# Reshaping a minibinder for a DUF2283 protein

The target is a DUF2283 domain-containing protein from Oscillatoriales.

Target sequence: MKIFIKFNSEGKIISISKLRFMPEGMEHPYGILEENEDVIEVPLTEELMQIETVELHDTYQIDIETKQLVKKT

Starting binder: NNLSLEERLKKLDLALQKLVALLHDKFQKAKSKEDKRKLARKIRNKLKKIAEEYGVDVKEVIRRAKKAARELVDNEKFVKFIAKIN

Computed backbone of the complex, before any changes:
Amino acid sequence: MKIFIKFNSEGKIISISKLRFMPEGMEHPYGILEENEDVIEVPLTEELMQIETVELHDTYQIDIETKQLVKKT
Amino acid sequence: NNLSLEERLKKLDLALQKLVALLHDKFQKAKSKEDKRKLARKIRNKLKKIAEEYGVDVKEVIRRAKKAARELVDNEKFVKFIAKIN
């Protein structure tokens, strides 16, 4: 299982992809990114494997300086 | 074309895996019923072009795309959406 998150320059999560494997030759599942977009692969945790996409959007954001998934304040 | 059928099908399956991953992102952006209908039409057209490119029957390409979605993407709504493509 691999989890990818696309986010904007403000740290807002735009898209979440849970893939059971990564297709050969593909680094991330989002194609051409907009200028204000970036992608990370996040570490697998039990919480992230179980969380629904809507709840992840509501609960989490990306810290722009560290590019890490963090809970919203 | 000097590639065997087996070689073409292997390349086809990889291409479909990559396509399905990209379509999943587009699916998440398609908020309305109309947007989903437009996306479904674009997917059908892309699968037809892929069938021409790889020399494989369109129905077989559609079948393999549905299989790729089920095996790759952990999103039941997306898998069900792809399963309805004809």

Every structure and every effect on binding described here comes from computation rather than measurement.

## Around the end of binder helix 3

What does K29V+E71F+L72F do to the starting binder?

Prediction: The modelled interaction gets far weaker. Originally, binder Leu72 rests against target Leu19, Phe21 and Pro23, while its neighbour Glu71 only grazes the surface. Binder Lys29, on helix 1, sits near the like-charged target Lys6. Removing that possible repulsion does not save the mutant, which cannot be placed reliably. The starting design remains the incumbent, the best so far.

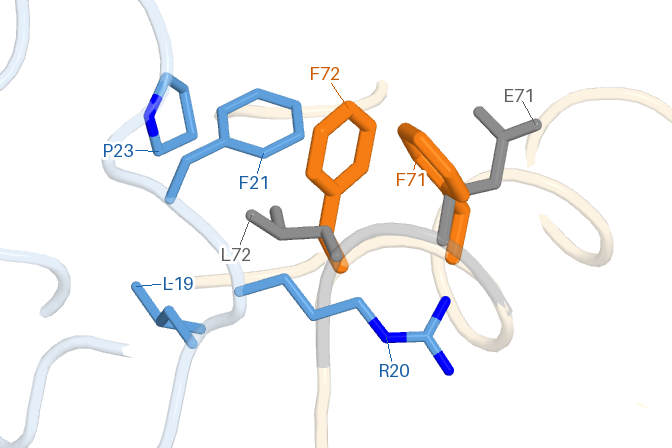
L72F+E71F beside target Leu19, Arg20, Phe21 and Pro23, with old side chains gray, new ones orange and target residues blue. The close-ups each come from a single predicted structure, whose polar contacts are dashed; the text counts only contacts that most of the models share.

How does D25W+L72D+D74Q fare?

Prediction: It ranks far lower. In the incumbent, binder Asp25 on helix 1 forms a salt bridge with target Lys6, and the binder's loop residue Asp74 forms one with target Arg20. The mutant removes both charges and puts a new one at a hydrophobic contact. Any of these could hurt, but its position on the target is uncertain.

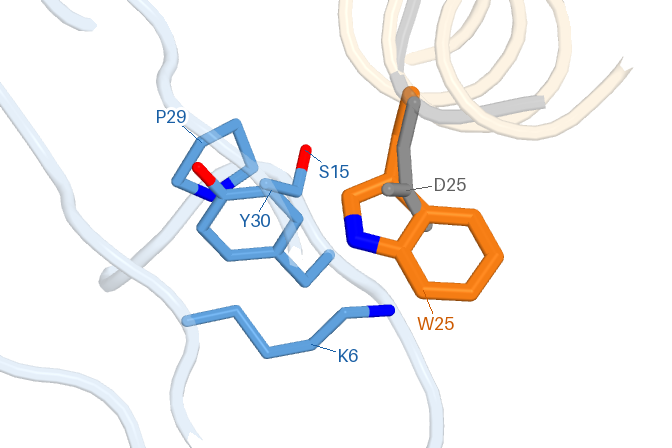
D25W, laid onto the earlier design's pose, near target Lys6, Ser15 and Tyr30.

What follows from L22Q+L72K+V73L?

Prediction: Computed binding goes down sharply. Binder Leu22 originally lies against target Met26 and Tyr30, and binder Val73 uses its backbone to hydrogen-bond with target Arg20. No dependable arrangement emerges for the mutant. Turning both leucines polar plausibly costs hydrophobic packing.

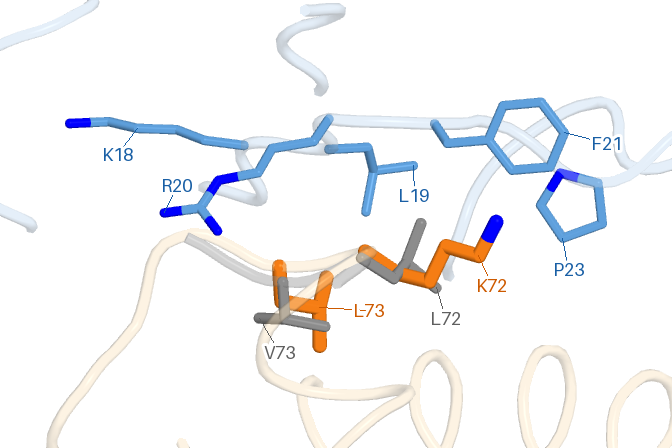
L72K+V73L with the target stretch from Lys18 to Phe21, plus Pro23.

## Facing the target's Arg20 to Met26 loop

Does K18R+R63K make a difference?

Prediction: The ranking is essentially unchanged, so neither replacement is kept. On helix 1, binder Arg18 retains lysine's contact with target Met26 and adds a hydrogen bond to the backbone of target Glu24, without evident benefit. Binder position 63, on helix 3, makes no lasting contact either way.

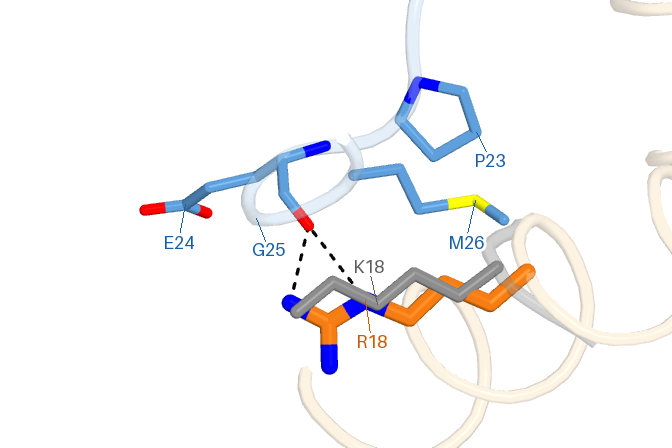
K18R alongside target Pro23, Glu24, Gly25 and Met26.

What happens with Q17F+K18M+R70L?

Prediction: Predicted affinity is much lower. The incumbent's Gln17 touches target Phe21 and Pro23, its Lys18 touches target Met26, and its Arg70 backbone bonds to target Arg20. Greasier side chains might seem suited to those mostly nonpolar partners, yet the mutant finds no convincing fit. The old contacts do not explain why.

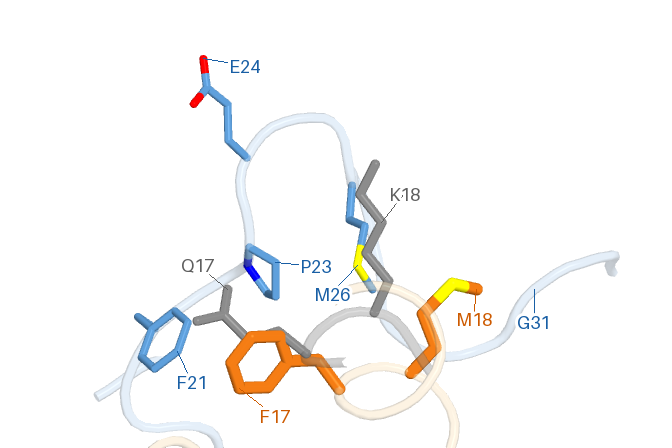
Q17F+K18M near target Phe21, Pro23, Glu24 and Met26.

Where does H24T+L72Y rank?

Prediction: About level with the incumbent, which stays. Binder Thr24 hydrogen-bonds to target Ser17, where histidine merely packed. Binder Tyr72 gives up target Leu19 but keeps Phe21, Pro23 and the backbone bond to Arg20. An aromatic ring can therefore be accommodated here, at least in this pairing.

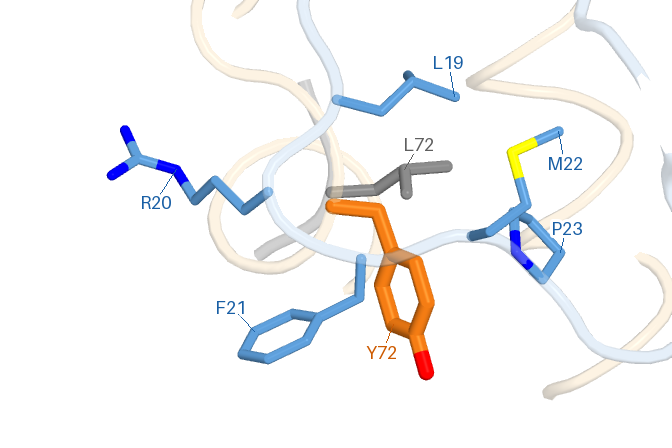
L72Y with target residues Leu19 through Pro23.

How does the binder respond to A21F+L72I?

Prediction: The modelled interaction becomes much weaker. Binder Ala21 originally meets target Met26 with just a methyl group. Phenylalanine may crowd that space, and beta-branched isoleucine may fit target Phe21 and Pro23 less well than leucine. Without a trustworthy structure, both ideas remain guesses.

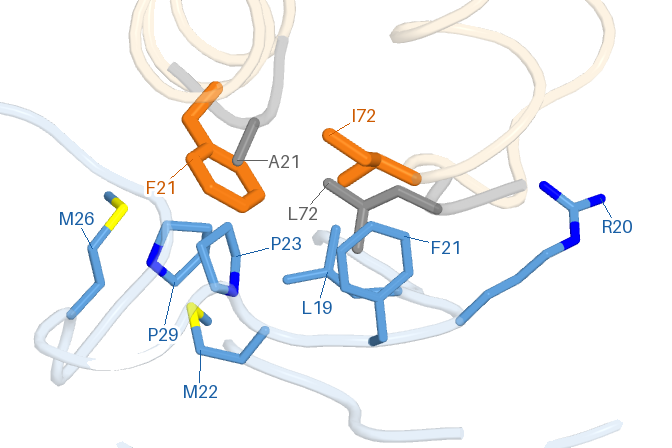
L72I+A21F among target Leu19, Phe21, Pro23, Met26 and Pro29.

What is the effect of L22F+L72Q+D74Y?

Prediction: This mutant ranks far below the incumbent. It enlarges the residue facing target Met26 and Tyr30, makes binder position 72 polar, and removes the acid paired with target Arg20. Its docking is unresolved, and the contributions cannot be separated.

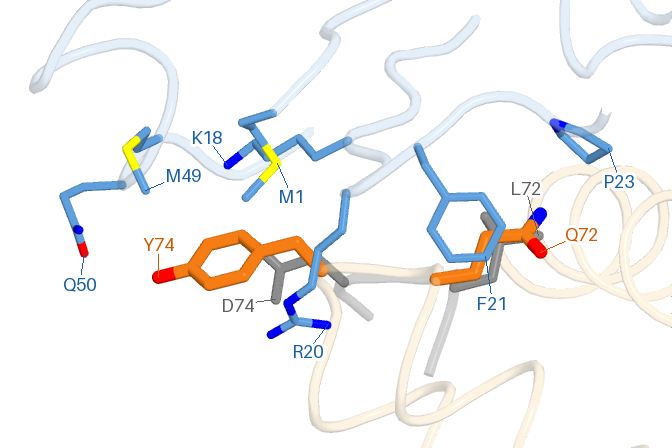
L72Q+D74Y near target Met1, Lys18, Arg20 and Phe21.

And L22Q+E71M+L72S?

Prediction: Computed binding falls steeply. Binder Leu22 and Leu72 both give way to polar residues, and no reliable complex results. Methionine at the peripheral position 71 apparently cannot make up for the nonpolar surface withdrawn from target Phe21, Pro23, Met26 and Tyr30.

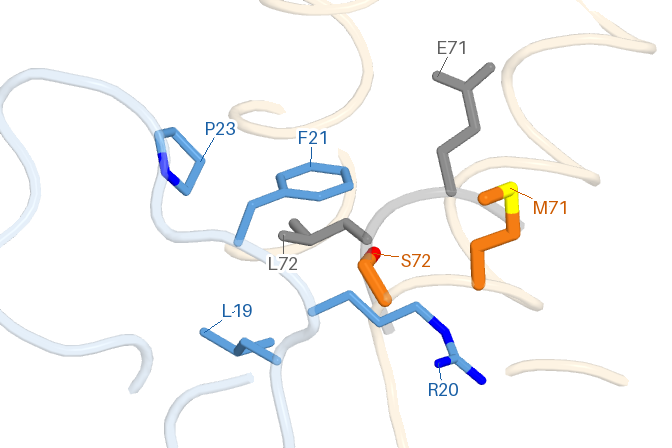
L72S+E71M beside target Leu19, Arg20, Phe21 and Pro23.

## Along the face of binder helix 1

What comes of K18Q+D25E+L72A?

Prediction: Predicted affinity is lower. Binder Gln18 keeps target Met26 and bonds to the backbone of target Glu24. Binder Glu25 preserves the salt bridge to target Lys6 but loses the hydrogen bond to Ser15. Binder Ala72 retains the backbone bond to target Arg20 and contact with Phe21, but falls short of Leu19 and Pro23. The losses seem to outweigh the gains.

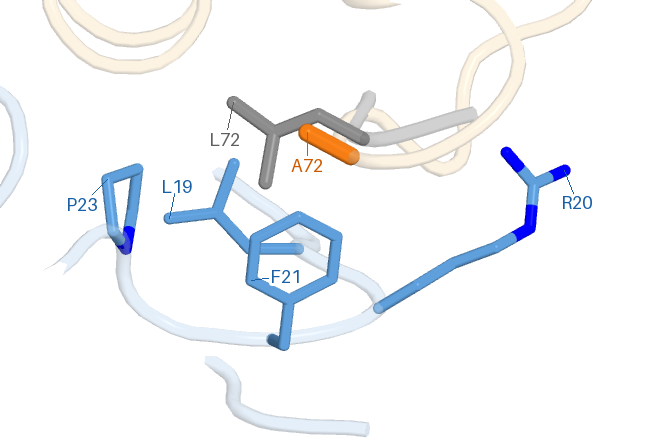
L72A facing target Leu19, Arg20, Phe21 and Pro23.

How does L22V+D25N compare?

Prediction: It ranks far lower. The shorter binder Val22 only brushes target Met26 and no longer reaches Tyr30. Neutral binder Asn25 still lies against target Tyr30, but loses both the Lys6 salt bridge and the Ser15 hydrogen bond. Because binder Leu72 is unchanged, this mutant suggests that helix 1 matters in its own right.

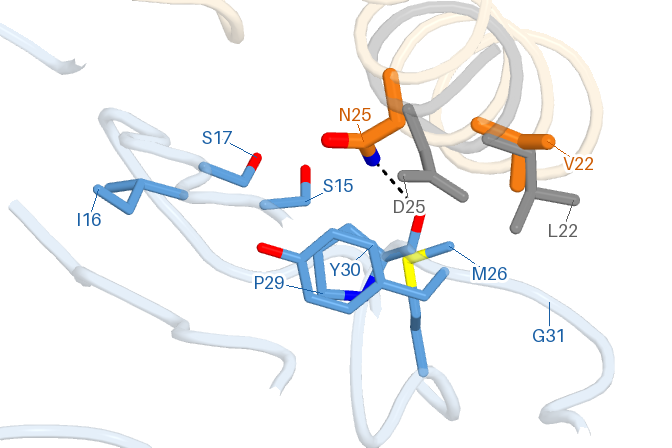
D25N+L22V near target Ser15, Met26, Pro29 and Tyr30.

What does A21I+L72E bring?

Prediction: The modelled interaction gets weaker. Binder Ile21 reaches beyond target Met26 to Leu19, Pro23 and Pro29. However, binder Glu72 loses target Leu19 and Pro23, and binder Asp25 loses its salt bridge to target Lys6. A charge beside a nonpolar patch may mask any benefit from the fuller packing at position 21.

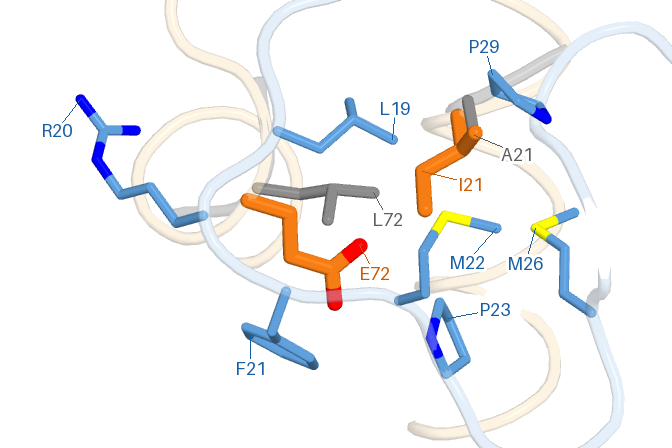
L72E+A21I among target Leu19, Phe21, Pro23, Met26 and Pro29.

What about Q17Y+L72A?

Prediction: Computed binding goes far down. In the incumbent, binder Gln17 and Leu72 share target Phe21 and Pro23. Enlarging one while shrinking the other leaves no credible placement. The earlier Ala72 mutant suffered less, which casts suspicion on Tyr17, although the accompanying replacements differ.

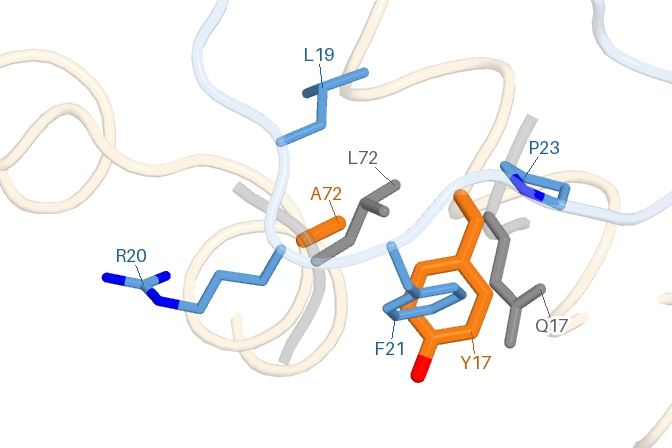
L72A+Q17Y around target Leu19, Arg20, Phe21 and Pro23.

How does A21V+D25Y turn out?

Prediction: It ranks higher and becomes the incumbent. Where alanine touched only target Met26, binder Val21 also meets Leu19, Pro23 and Pro29, nonpolar partners well suited to its methyl groups. Binder Tyr25 trades the salt bridge with target Lys6 for a hydrogen bond and lies against Lys6, Ser15 and Tyr30. Binder Lys29 also no longer sits close to target Lys6. Neither replacement is tested alone, so the credit stays with the pair.

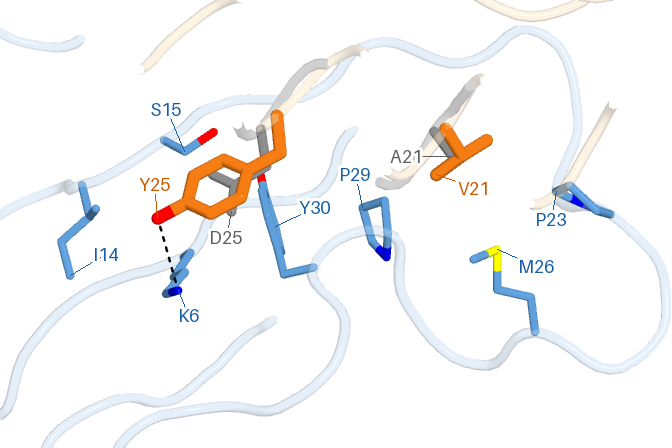
D25Y+A21V with target Lys6, Ser15, Pro23, Met26 and Tyr30.

Starting from this incumbent, what does Y25D+K29Q+K38R do?

Prediction: Predicted affinity is higher, and all three replacements are carried forward alongside Val21. Restored binder Asp25 regains its salt bridge to target Lys6 and hydrogen bond to Ser15, so tyrosine is dispensable. Binder Gln29 rests on target Ile14, whereas the incumbent's lysine had no stable partner. Binder position 38, on helix 2, has no persistent contact before or after. A neutral residue at 29 may let the salt bridge form without a competing positive charge nearby, though this is not isolated.

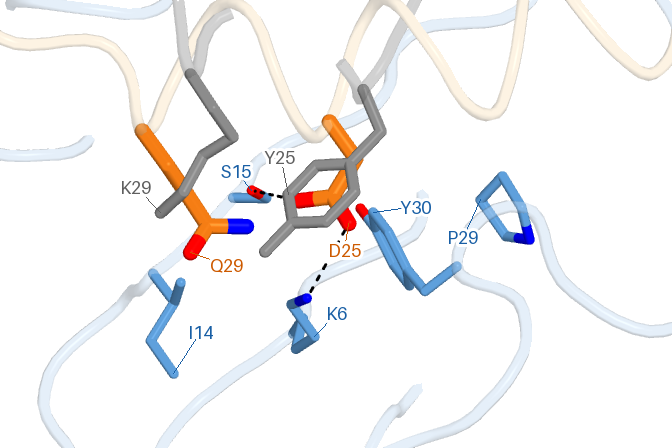
Y25D+K29Q beside target Lys6, Ile14, Ser15 and Tyr30.

What changes with Q17W+L22V?

Prediction: Computed binding goes down, and the incumbent stands. Binder Trp17 touches the same target Phe21 and Pro23 as glutamine did, while binder Leu14 loses target Pro23 and Glu24. Binder Val22 lets go of target Met26 and Tyr30. Both Val22 mutants lose packing there, suggesting that valine is too short.

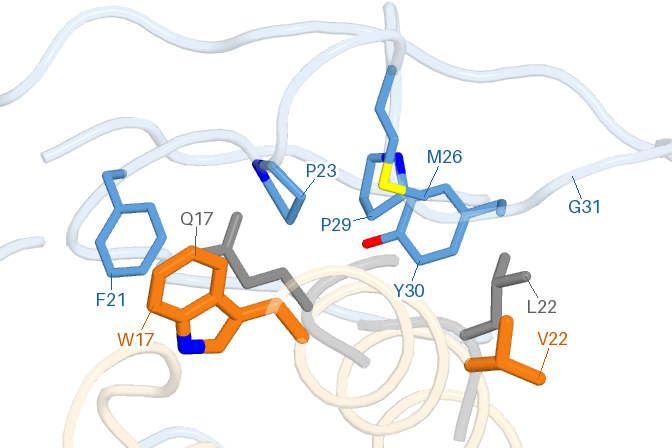
Q17W+L22V near target Phe21, Pro23, Met26 and Tyr30.

## The whole interface

The best design carries A21V+K29Q+K38R. It ranks far higher than the starting binder, and its interface is predicted with confidence.

Final binder: NNLSLEERLKKLDLALQKLVVLLHDKFQQAKSKEDKRRLARKIRNKLKKIAEEYGVDVKEVIRRAKKAARELVDNEKFVKFIAKIN

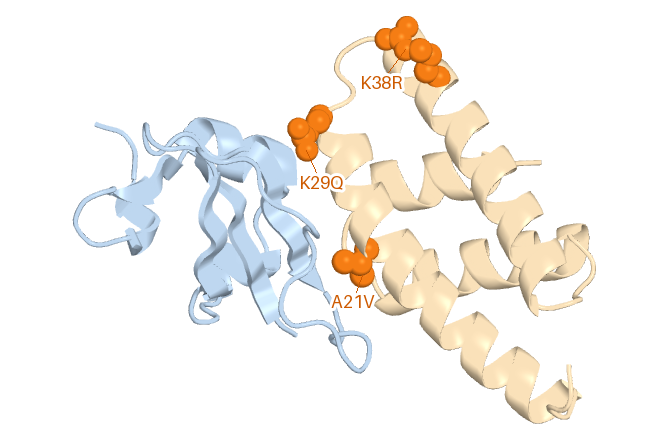
The final complex, with the target pale blue, the binder pale orange and side chains that differ from the start as orange spheres.

What does this target want from a binder?

The predictions favor moderately sized hydrophobic side chains along the target's Leu19 to Tyr30 stretch. Binder Val21 sits among target Leu19, Pro23, Met26 and Pro29, binder Leu22 reaches target Met26 and Tyr30, and binder Leu72 covers target Phe21 and Pro23, where tyrosine also appears tolerable. Binder Leu14, Gln17 and Lys18 extend this surface.

On either side, they favor acids facing the target's basic residues: binder Asp25 with target Lys6, neutral binder Gln29 nearby, and binder Asp74 with target Lys18 and Arg20. Tyrosine at 25, which still bonds to target Lys6, is a workable alternative. The backbone at binder positions 70 and 72 to 74 adds hydrogen bonds.

They disfavor small, charged or nonaromatic polar residues at 72, shorter or polar ones at 22, aromatic rings at 17 or 21, and loss of the bond to target Lys6 or the charge at 74. Every mutant combines replacements, so these preferences for individual positions remain inferences.